Designing a minibinder against OsmC

The target is osmotically inducible protein OsmC from Bacillota.

Target sequence: MGQKVQAEVVFGNKFEGELLLKEGSISIGMKPHQTSPYRLLQGALVSCFHSTFMDVMEKKRKTFEGVSYVTEGEKRDEVPATLKTLHMNIVVKGASDEKAVMKSFEMAAKYCSVFQTISHVAEITYNVTFE

Starting binder sequence: PLFRLKASSREEAVRAAVRQMELMYGMPDFDRKARIVLKRYLGDDAYVDSLSEEQAADLFSDLLDEVKEDPDVAVRVFEILNQ

Structure prediction before any mutation:
């Protein structure tokens, strides 16, 4: 039996709501401090991808000082406009071993569950820059 | 046995070896299992025991590269993973 996953999201009578956390929430809506459906989708991808990347790097005993992600998506020109592509621009600061970083991202692409989930509908690509 | 892998062809055994070695990175006992694979492949337990965790991980990564590039190495490692 596969692991079950759950989320609780509540709205009132307008597009303004909360994704509930154990403590607090993530605000959803049209205001500047609120997130959107596609920001949540892209955030989920990056979070899962980075977590898997970190696990592999730890097992390799390789280090880095920081990683940042800028994602860009393109929807299909149809109705509904489903996601066609997602690209991650990745900057890794202070890598102890750049080859290990690249291999760890390759592993993350293969084994991150959210990455693989989204890849059923969208082509996911990424590039890595070292600083 | 370290793992119980199945393959009905040489090509399946090659793919299974790569996949299983990659899956090891997600396991909490990676260092212990990696050293078992290295010992079985190299036949020199004392040498493998002398390695730091980083050195063992580097050597395991090198072996995985060889498994990906050489089907004969991959089949041998497939057998090692099932010992």
């Amino acid at each position: 039996m596969g692991q079950k996953v759950q989320a609780e999201v509540v709205f009132g009578n307008k597009f303004e709501g909360e994704l509930l956390l154990k403590e607090g929430s993530i605000s959803i809506g049209m205001k500047p401090h609120q997130t959107s459906p596609y920001r949540l989708l892209q955030g989920a991808l990056v979070s899962c991808f980075h977590s898997t990347f970190m696990d592999v790097m730890e097992k390799k005993r390789k280090t880095f000082e920081g990683v940042s992600y800028v994602t860009e998506g393109e929807k299909r020109d149809e109705v509904p406009a489903t996601l066609k592509t997602l690209h991650m621009n990745i900057v890794v600061k202070g890598a102890s071993d750049e080859k290990a970083v690249m291999k760890s991202f390759e592993m993350a692409a293969k084994y991150c569950s959210v990455f693989q989930t989204i890849s059923h509908v969208a082509e996911i690509t990424y590039n890595v820059t070292f600083e | 046995p370290l793992f119980r892998l199945k393959a009905s062809s040489r090509e399946e055994a090659v793919r299974a070896a790569v996949r299983q070695m990659e899956l090891m990175y997600g396991m909490p006992d990676f260092d212990r299992k990696a050293r078992i694979v290295l010992k079985r492949y190299l036949g020199d337990d004392a040498y493998v025991d002398s390695l730091s965790e980083e050195q063992a991980a580097d050597l395991f990564s090198d072996l995985l590269d060889e498994v990906k590039e050489d089907p004969d190495v991959a089949v041998r490692v497939f057998e090692i993973l099932n010992q």

All the structures and binding outcomes that follow are computed, and none has been measured.

The first trial makes one change to the binder, S61->D, and the predicted outcome for binding is an improvement. In the binder's fourth helix, S61 only grazes the target's K60 and K103, whereas aspartate forms salt bridges with both. Elsewhere, binder Y25 settles against target K59, and binder D31 pairs with target R61. A negative charge near these lysines probably helps both directly and by adjusting how the binder sits. D61 joins the running best.

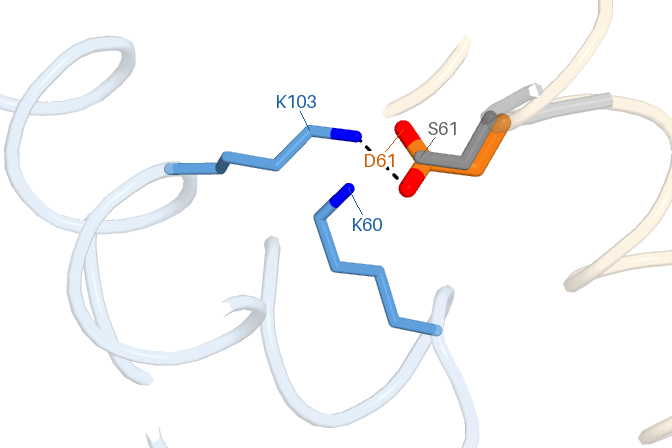
S61->D is shown with target K60 and K103, with the old side chain in gray, the new one in orange and the target's residues in blue. Throughout, dashed lines are the polar contacts of just the one model drawn; the text goes by what most predictions agree on, which may be fewer bonds.

The D31->G variant is dropped, as it is predicted to bind worse than the running best. D31, in the binder's second helix, supplies the salt bridge to target R61 that has just appeared. With glycine, no reliable bound structure emerges. Losing the charge is one likely cause, though glycine also tends to destabilize helices.

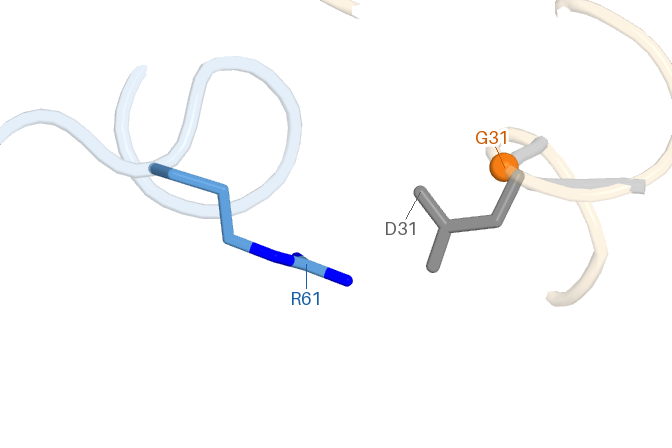
D31->G is shown with target R61.

D61->E may render the binder less potent than the running best, according to the prediction. Glutamate still bridges to target K60 and K103, and binder E22 gains some packing with target K110. However, binder Y25 loses its packing with target K59, and binder D31 loses its bridge to target R61. The extra methylene seems to shift the fit, so length matters even when charge is conserved.

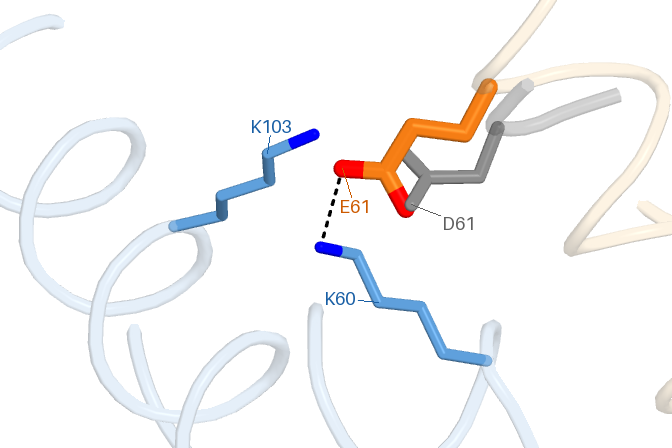
D61->E is shown with target K60 and K103.

In the presence of E54->K, modelled binding appears diminished. E54, in the binder's fourth helix, lies against R61 and forms a salt bridge with K62, both in a target loop. Lysine keeps the contact with R61 but brings a positive charge close to K62. Exchanging attraction for repulsion plausibly explains the decline, and E54 stays.

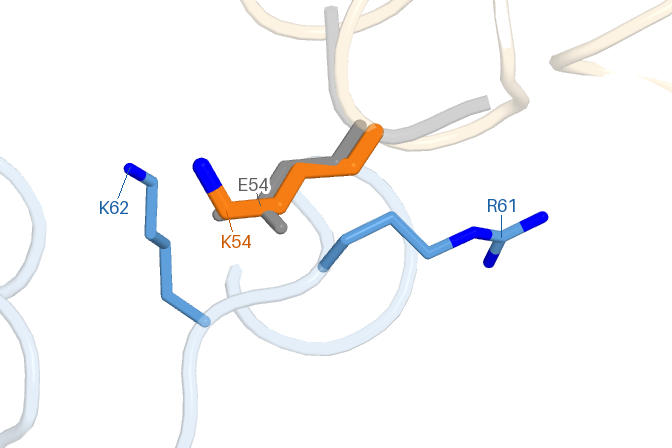
E54->K is shown with target R61 and K62.

The short version for Y25->L is that worse binding is predicted. Y25, in the binder's first helix, rests against target V56, K59, K60 and M107, and makes a backbone hydrogen bond to K59. The leucine variant cannot be placed on the target with any certainty. Leucine is hydrophobic, but it probably lacks the reach and flat face with which tyrosine covers this patch.

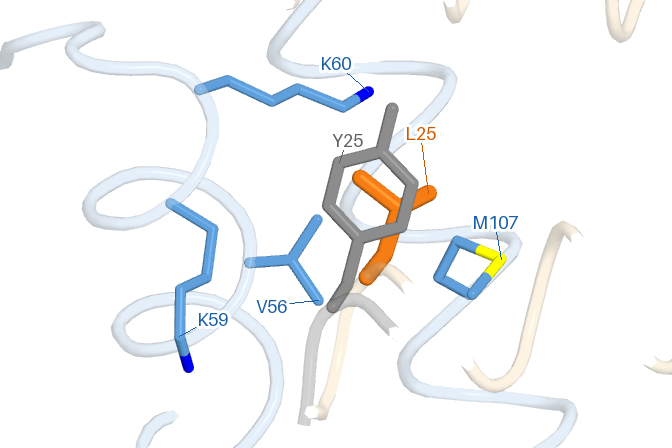
Y25->L is shown with target V56, K59, K60 and M107.

The Y25->H variant's predicted grip on the target is far looser than that of the running best. Again there is no dependable model of the complex. Histidine keeps an aromatic ring, but a smaller and more polar one, which may be a poor match for target V56, M107 and the hydrocarbon stems of K59 and K60. Y25 is retained.

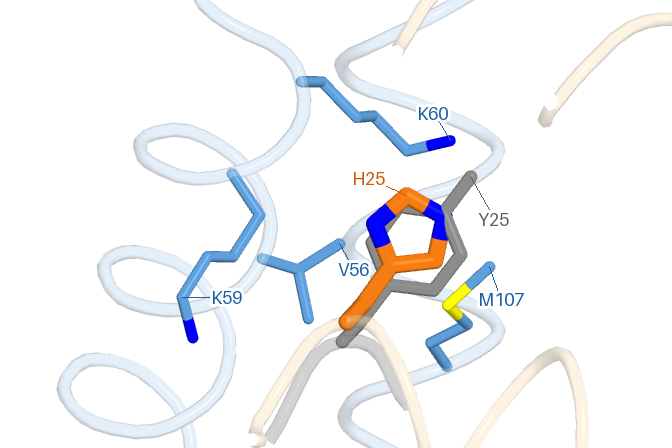
Y25->H is laid onto the earlier design's pose, with target V56, K59, K60 and M107.

The next change is E22->S, and the computed outcome is a large decline in binding. E22, in the binder's first helix, nestles against target M107 and Y111, forms a salt bridge with K110 and hydrogen bonds to Y111. The serine variant's position on the target is uncertain. Short and uncharged, serine is unlikely to replace either the packing or the polar interactions.

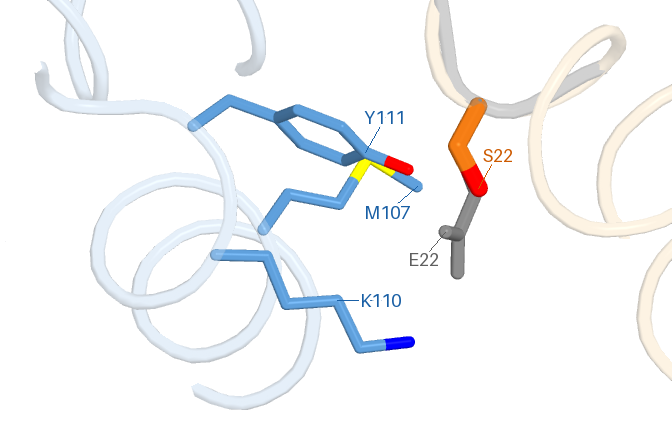
E22->S is laid onto the earlier design's pose, with target M107, K110 and Y111.

The Y47->K variant is a keeper, predicted to bind the target better. Position 47 sits in the binder's third helix, and neither tyrosine nor lysine makes a consistent contact with the target there. The contacts therefore do not explain the gain. The running best now carries D61 and K47.

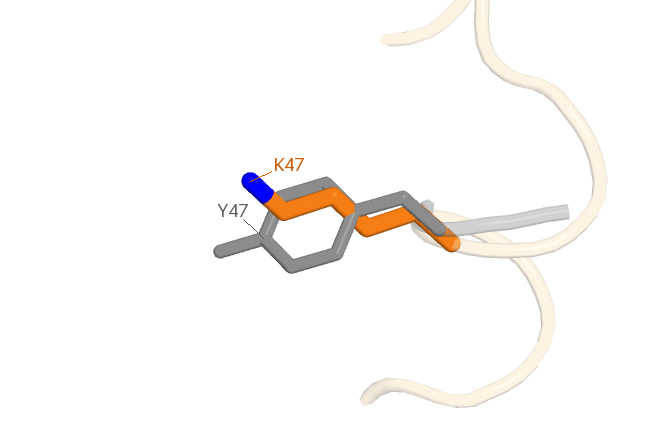
Y47->K is shown with no target residue close enough to be drawn.

E22->R may, by prediction, make the binder far less potent than the running best. No trustworthy bound arrangement is found. Arginine has the length that serine lacks, but it would place a positive charge where glutamate pairs with target K110. Together, these substitutions suggest that the negative charge is central to what E22 contributes, and E22 stays.

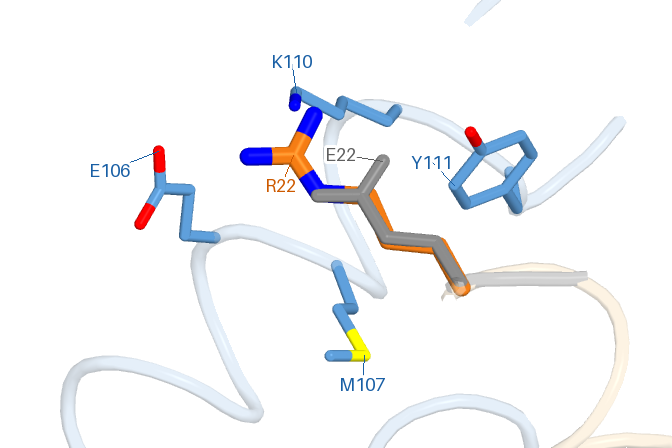
E22->R is laid onto the earlier design's pose, with target E106, M107, K110 and Y111.

With G26->F, computed binding appears greatly enhanced. G26, at the end of the binder's first helix, has no side chain and only brushes target K59. Phenylalanine reaches target T52, D55, V56, M107 and Y111, a largely nonpolar surface on the target's helices. The ring probably fills space that glycine leaves empty, extending the hydrophobic contact made by neighboring binder Y25. F26 is carried forward with D61 and K47.

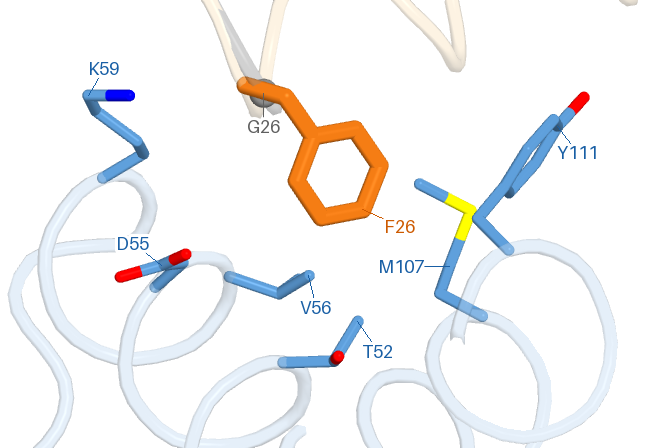
G26->F is shown with target T52, D55, V56, K59, M107 and Y111.

For D65->Y, the prediction in short is likely worse binding. D65, in the binder's fourth helix, shares target K103 with binder D61 through a salt bridge of its own. Tyrosine gives up that bridge and finds no lasting contact in return. An aromatic ring seems useful only where the target offers it a surface to lie on, so D65 is kept.

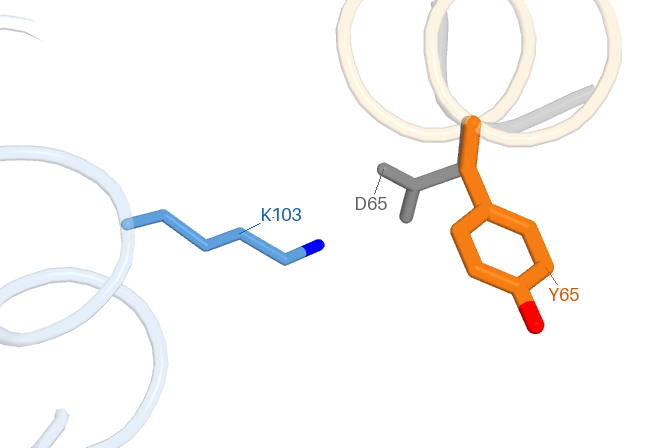
D65->Y is shown with target K103.

The E53->L variant's modelled grip is about as tight as that of the running best. E53, in the binder's fourth helix, both leans on target R61 and forms a salt bridge with it. Leucine preserves the packing without the bridge. That charge pair may add little, perhaps because binder D31 also pairs with R61. With no gain, E53 remains.

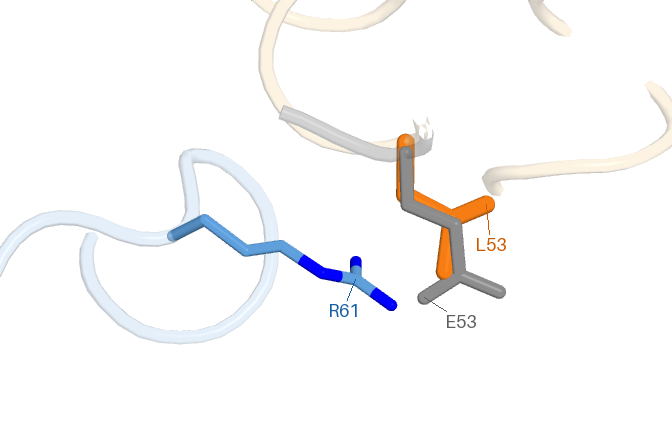
E53->L is shown with target R61.

Another trial makes the change Y25->M, and the predicted outcome is a decline in binding. Methionine keeps the backbone hydrogen bond to target K59 and still touches K60 and M107, but it loses tyrosine's packing with V56 and K59. Binder F26 also loses contact with target D55. As with leucine and histidine, the likely lesson is that this position needs a broad ring, and Y25 stays.

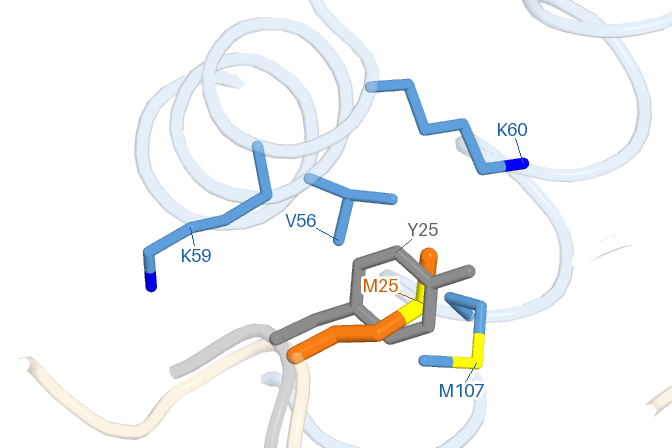
Y25->M is shown with target V56, K59, K60 and M107.

The I36->E variant brings no clear gain or loss in predicted binding. Position 36 is in the binder's second helix, and neither side chain engages the target persistently. Although the target's site is rich in positive charge, an extra acid appears not to help without a partner in reach. The change is set aside.

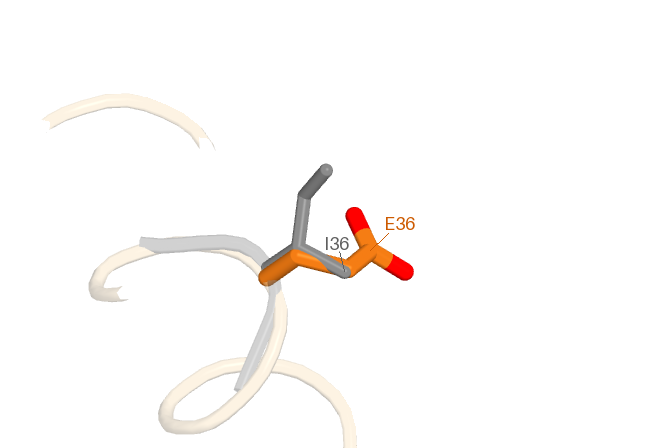
I36->E is shown with no target residue close enough to be drawn.

A13->T is expected to leave the binder about as potent as the running best. A13 belongs to the binder's first helix, well before the stretch that meets the target, and threonine stays clear of the interface too. The small increase in bulk seems to be tolerated, but it is not adopted.

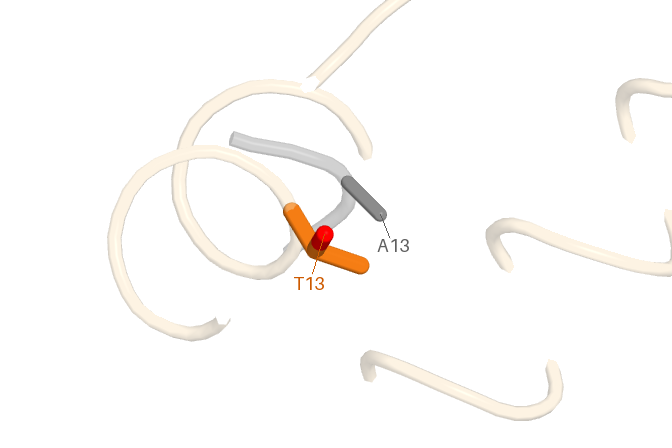
A13->T is shown with no target residue close enough to be drawn.

In the presence of E53->N, predicted binding appears essentially unaffected. Like leucine, asparagine stays against target R61 while giving up the salt bridge. Acidic, hydrophobic and neutral polar side chains all fare similarly here, which suggests that the charge is dispensable. The running best keeps E53.

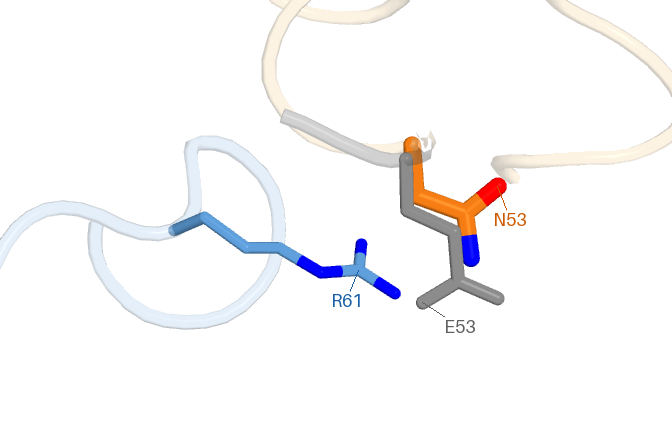
E53->N is shown with target R61.

The short version for R10->E is that binding is predicted to stay about the same. This reverses a charge early in the binder's first helix, where neither residue holds a contact with the target. Set beside E54->K, it suggests that the placement of a charge matters more than the binder's net charge. R10 is left in place.

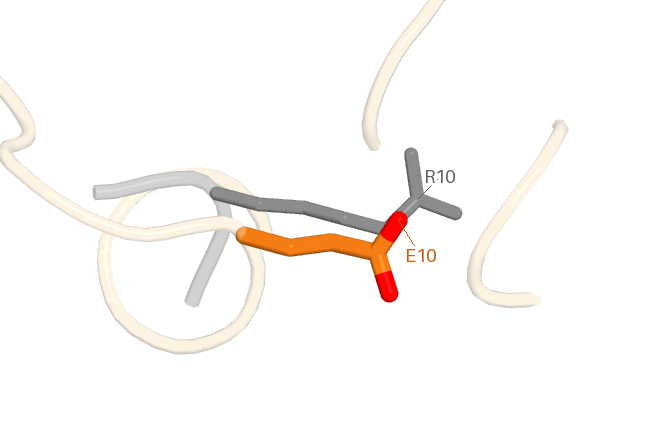
R10->E is shown with no target residue close enough to be drawn.

The M27->F variant's computed grip is neither clearly tighter nor looser than before. M27, in the loop after the binder's first helix, makes a backbone hydrogen bond to target K59. Phenylalanine keeps that bond and adds no new contact. A backbone interaction can survive a side-chain swap, which probably explains the tie, and M27 remains.

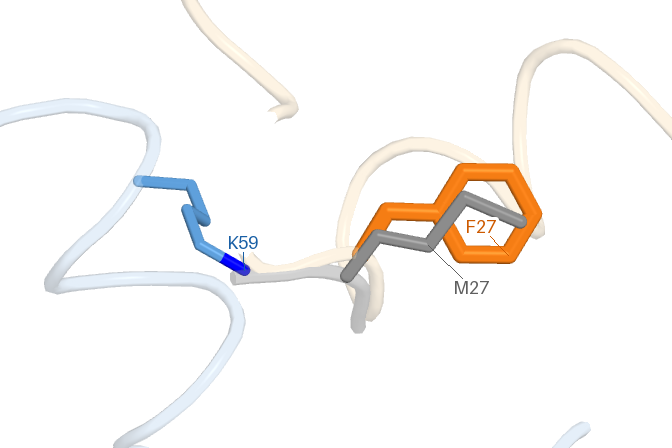
M27->F is shown with target K59.

The change E22->R is made again, now with F26 in the binder, and the predicted outcome is a large decline in binding. This time the complex can be modelled, perhaps because F26 helps anchor it. Arginine lies against target M107, K110 and Y111 as glutamate does, but the salt bridge and the hydrogen bond to Y111 are gone, and its positive charge sits near K110. Packing alone is apparently not enough, and E22 is retained.

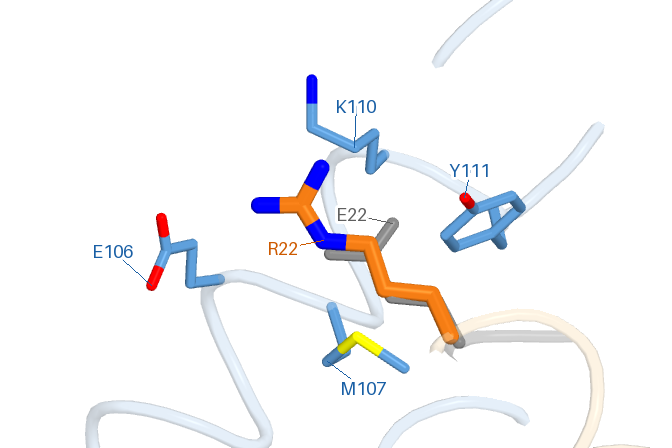
E22->R is shown with target E106, M107, K110 and Y111.

The best design overall carries G26->F + Y47->K + S61->D. It is predicted to bind far better than the starting design, and its interface is modelled with confidence.

Final binder sequence: PLFRLKASSREEAVRAAVRQMELMYFMPDFDRKARIVLKRYLGDDAKVDSLSEEQAADLFDDLLDEVKEDPDVAVRVFEILNQ

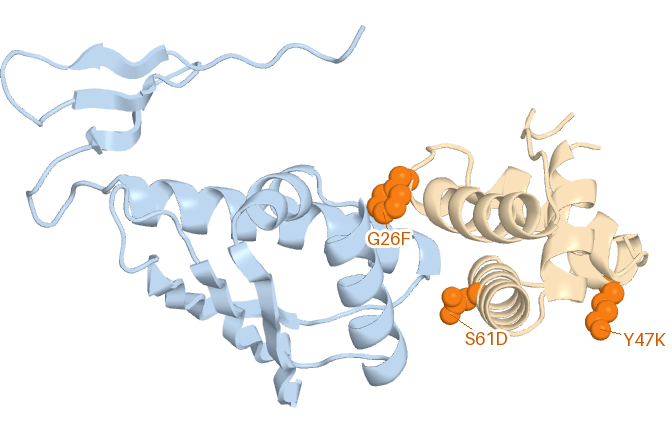
The whole final complex is shown with the target in pale blue, the binder in pale orange and the side chains that differ from the start as orange spheres.

Against this target, the predictions favor an aromatic center flanked by well-placed acids. At the center, binder Y25 covers target V56, K59, K60 and M107, while binder F26 extends the contact to T52, D55 and Y111. Both positions do best with a large ring among the residues tried. In support, binder L23 meets target Y111, and binder F30 and the backbone of position 27 meet target K59.

Around this center, the predictions favor binder E22 for target K110 and Y111, D31 for target R61, E54 for target K62, D61 for target K60 and K103, and D65 for target K103. At binder position 61, aspartate is preferred to the longer glutamate. Binder D58 also pairs with target K62, though it is untested. Binder positions 27 and 53 tolerate the substitutions tried, as do 10, 13 and 36 away from the interface, and lysine is favored at 47 for reasons the contacts do not reveal.

The changes to avoid, on these predictions, are putting a positive charge opposite target K110 or K62, removing the binder's acids at 22, 31 or 65, and replacing binder Y25 with a smaller or nonaromatic side chain.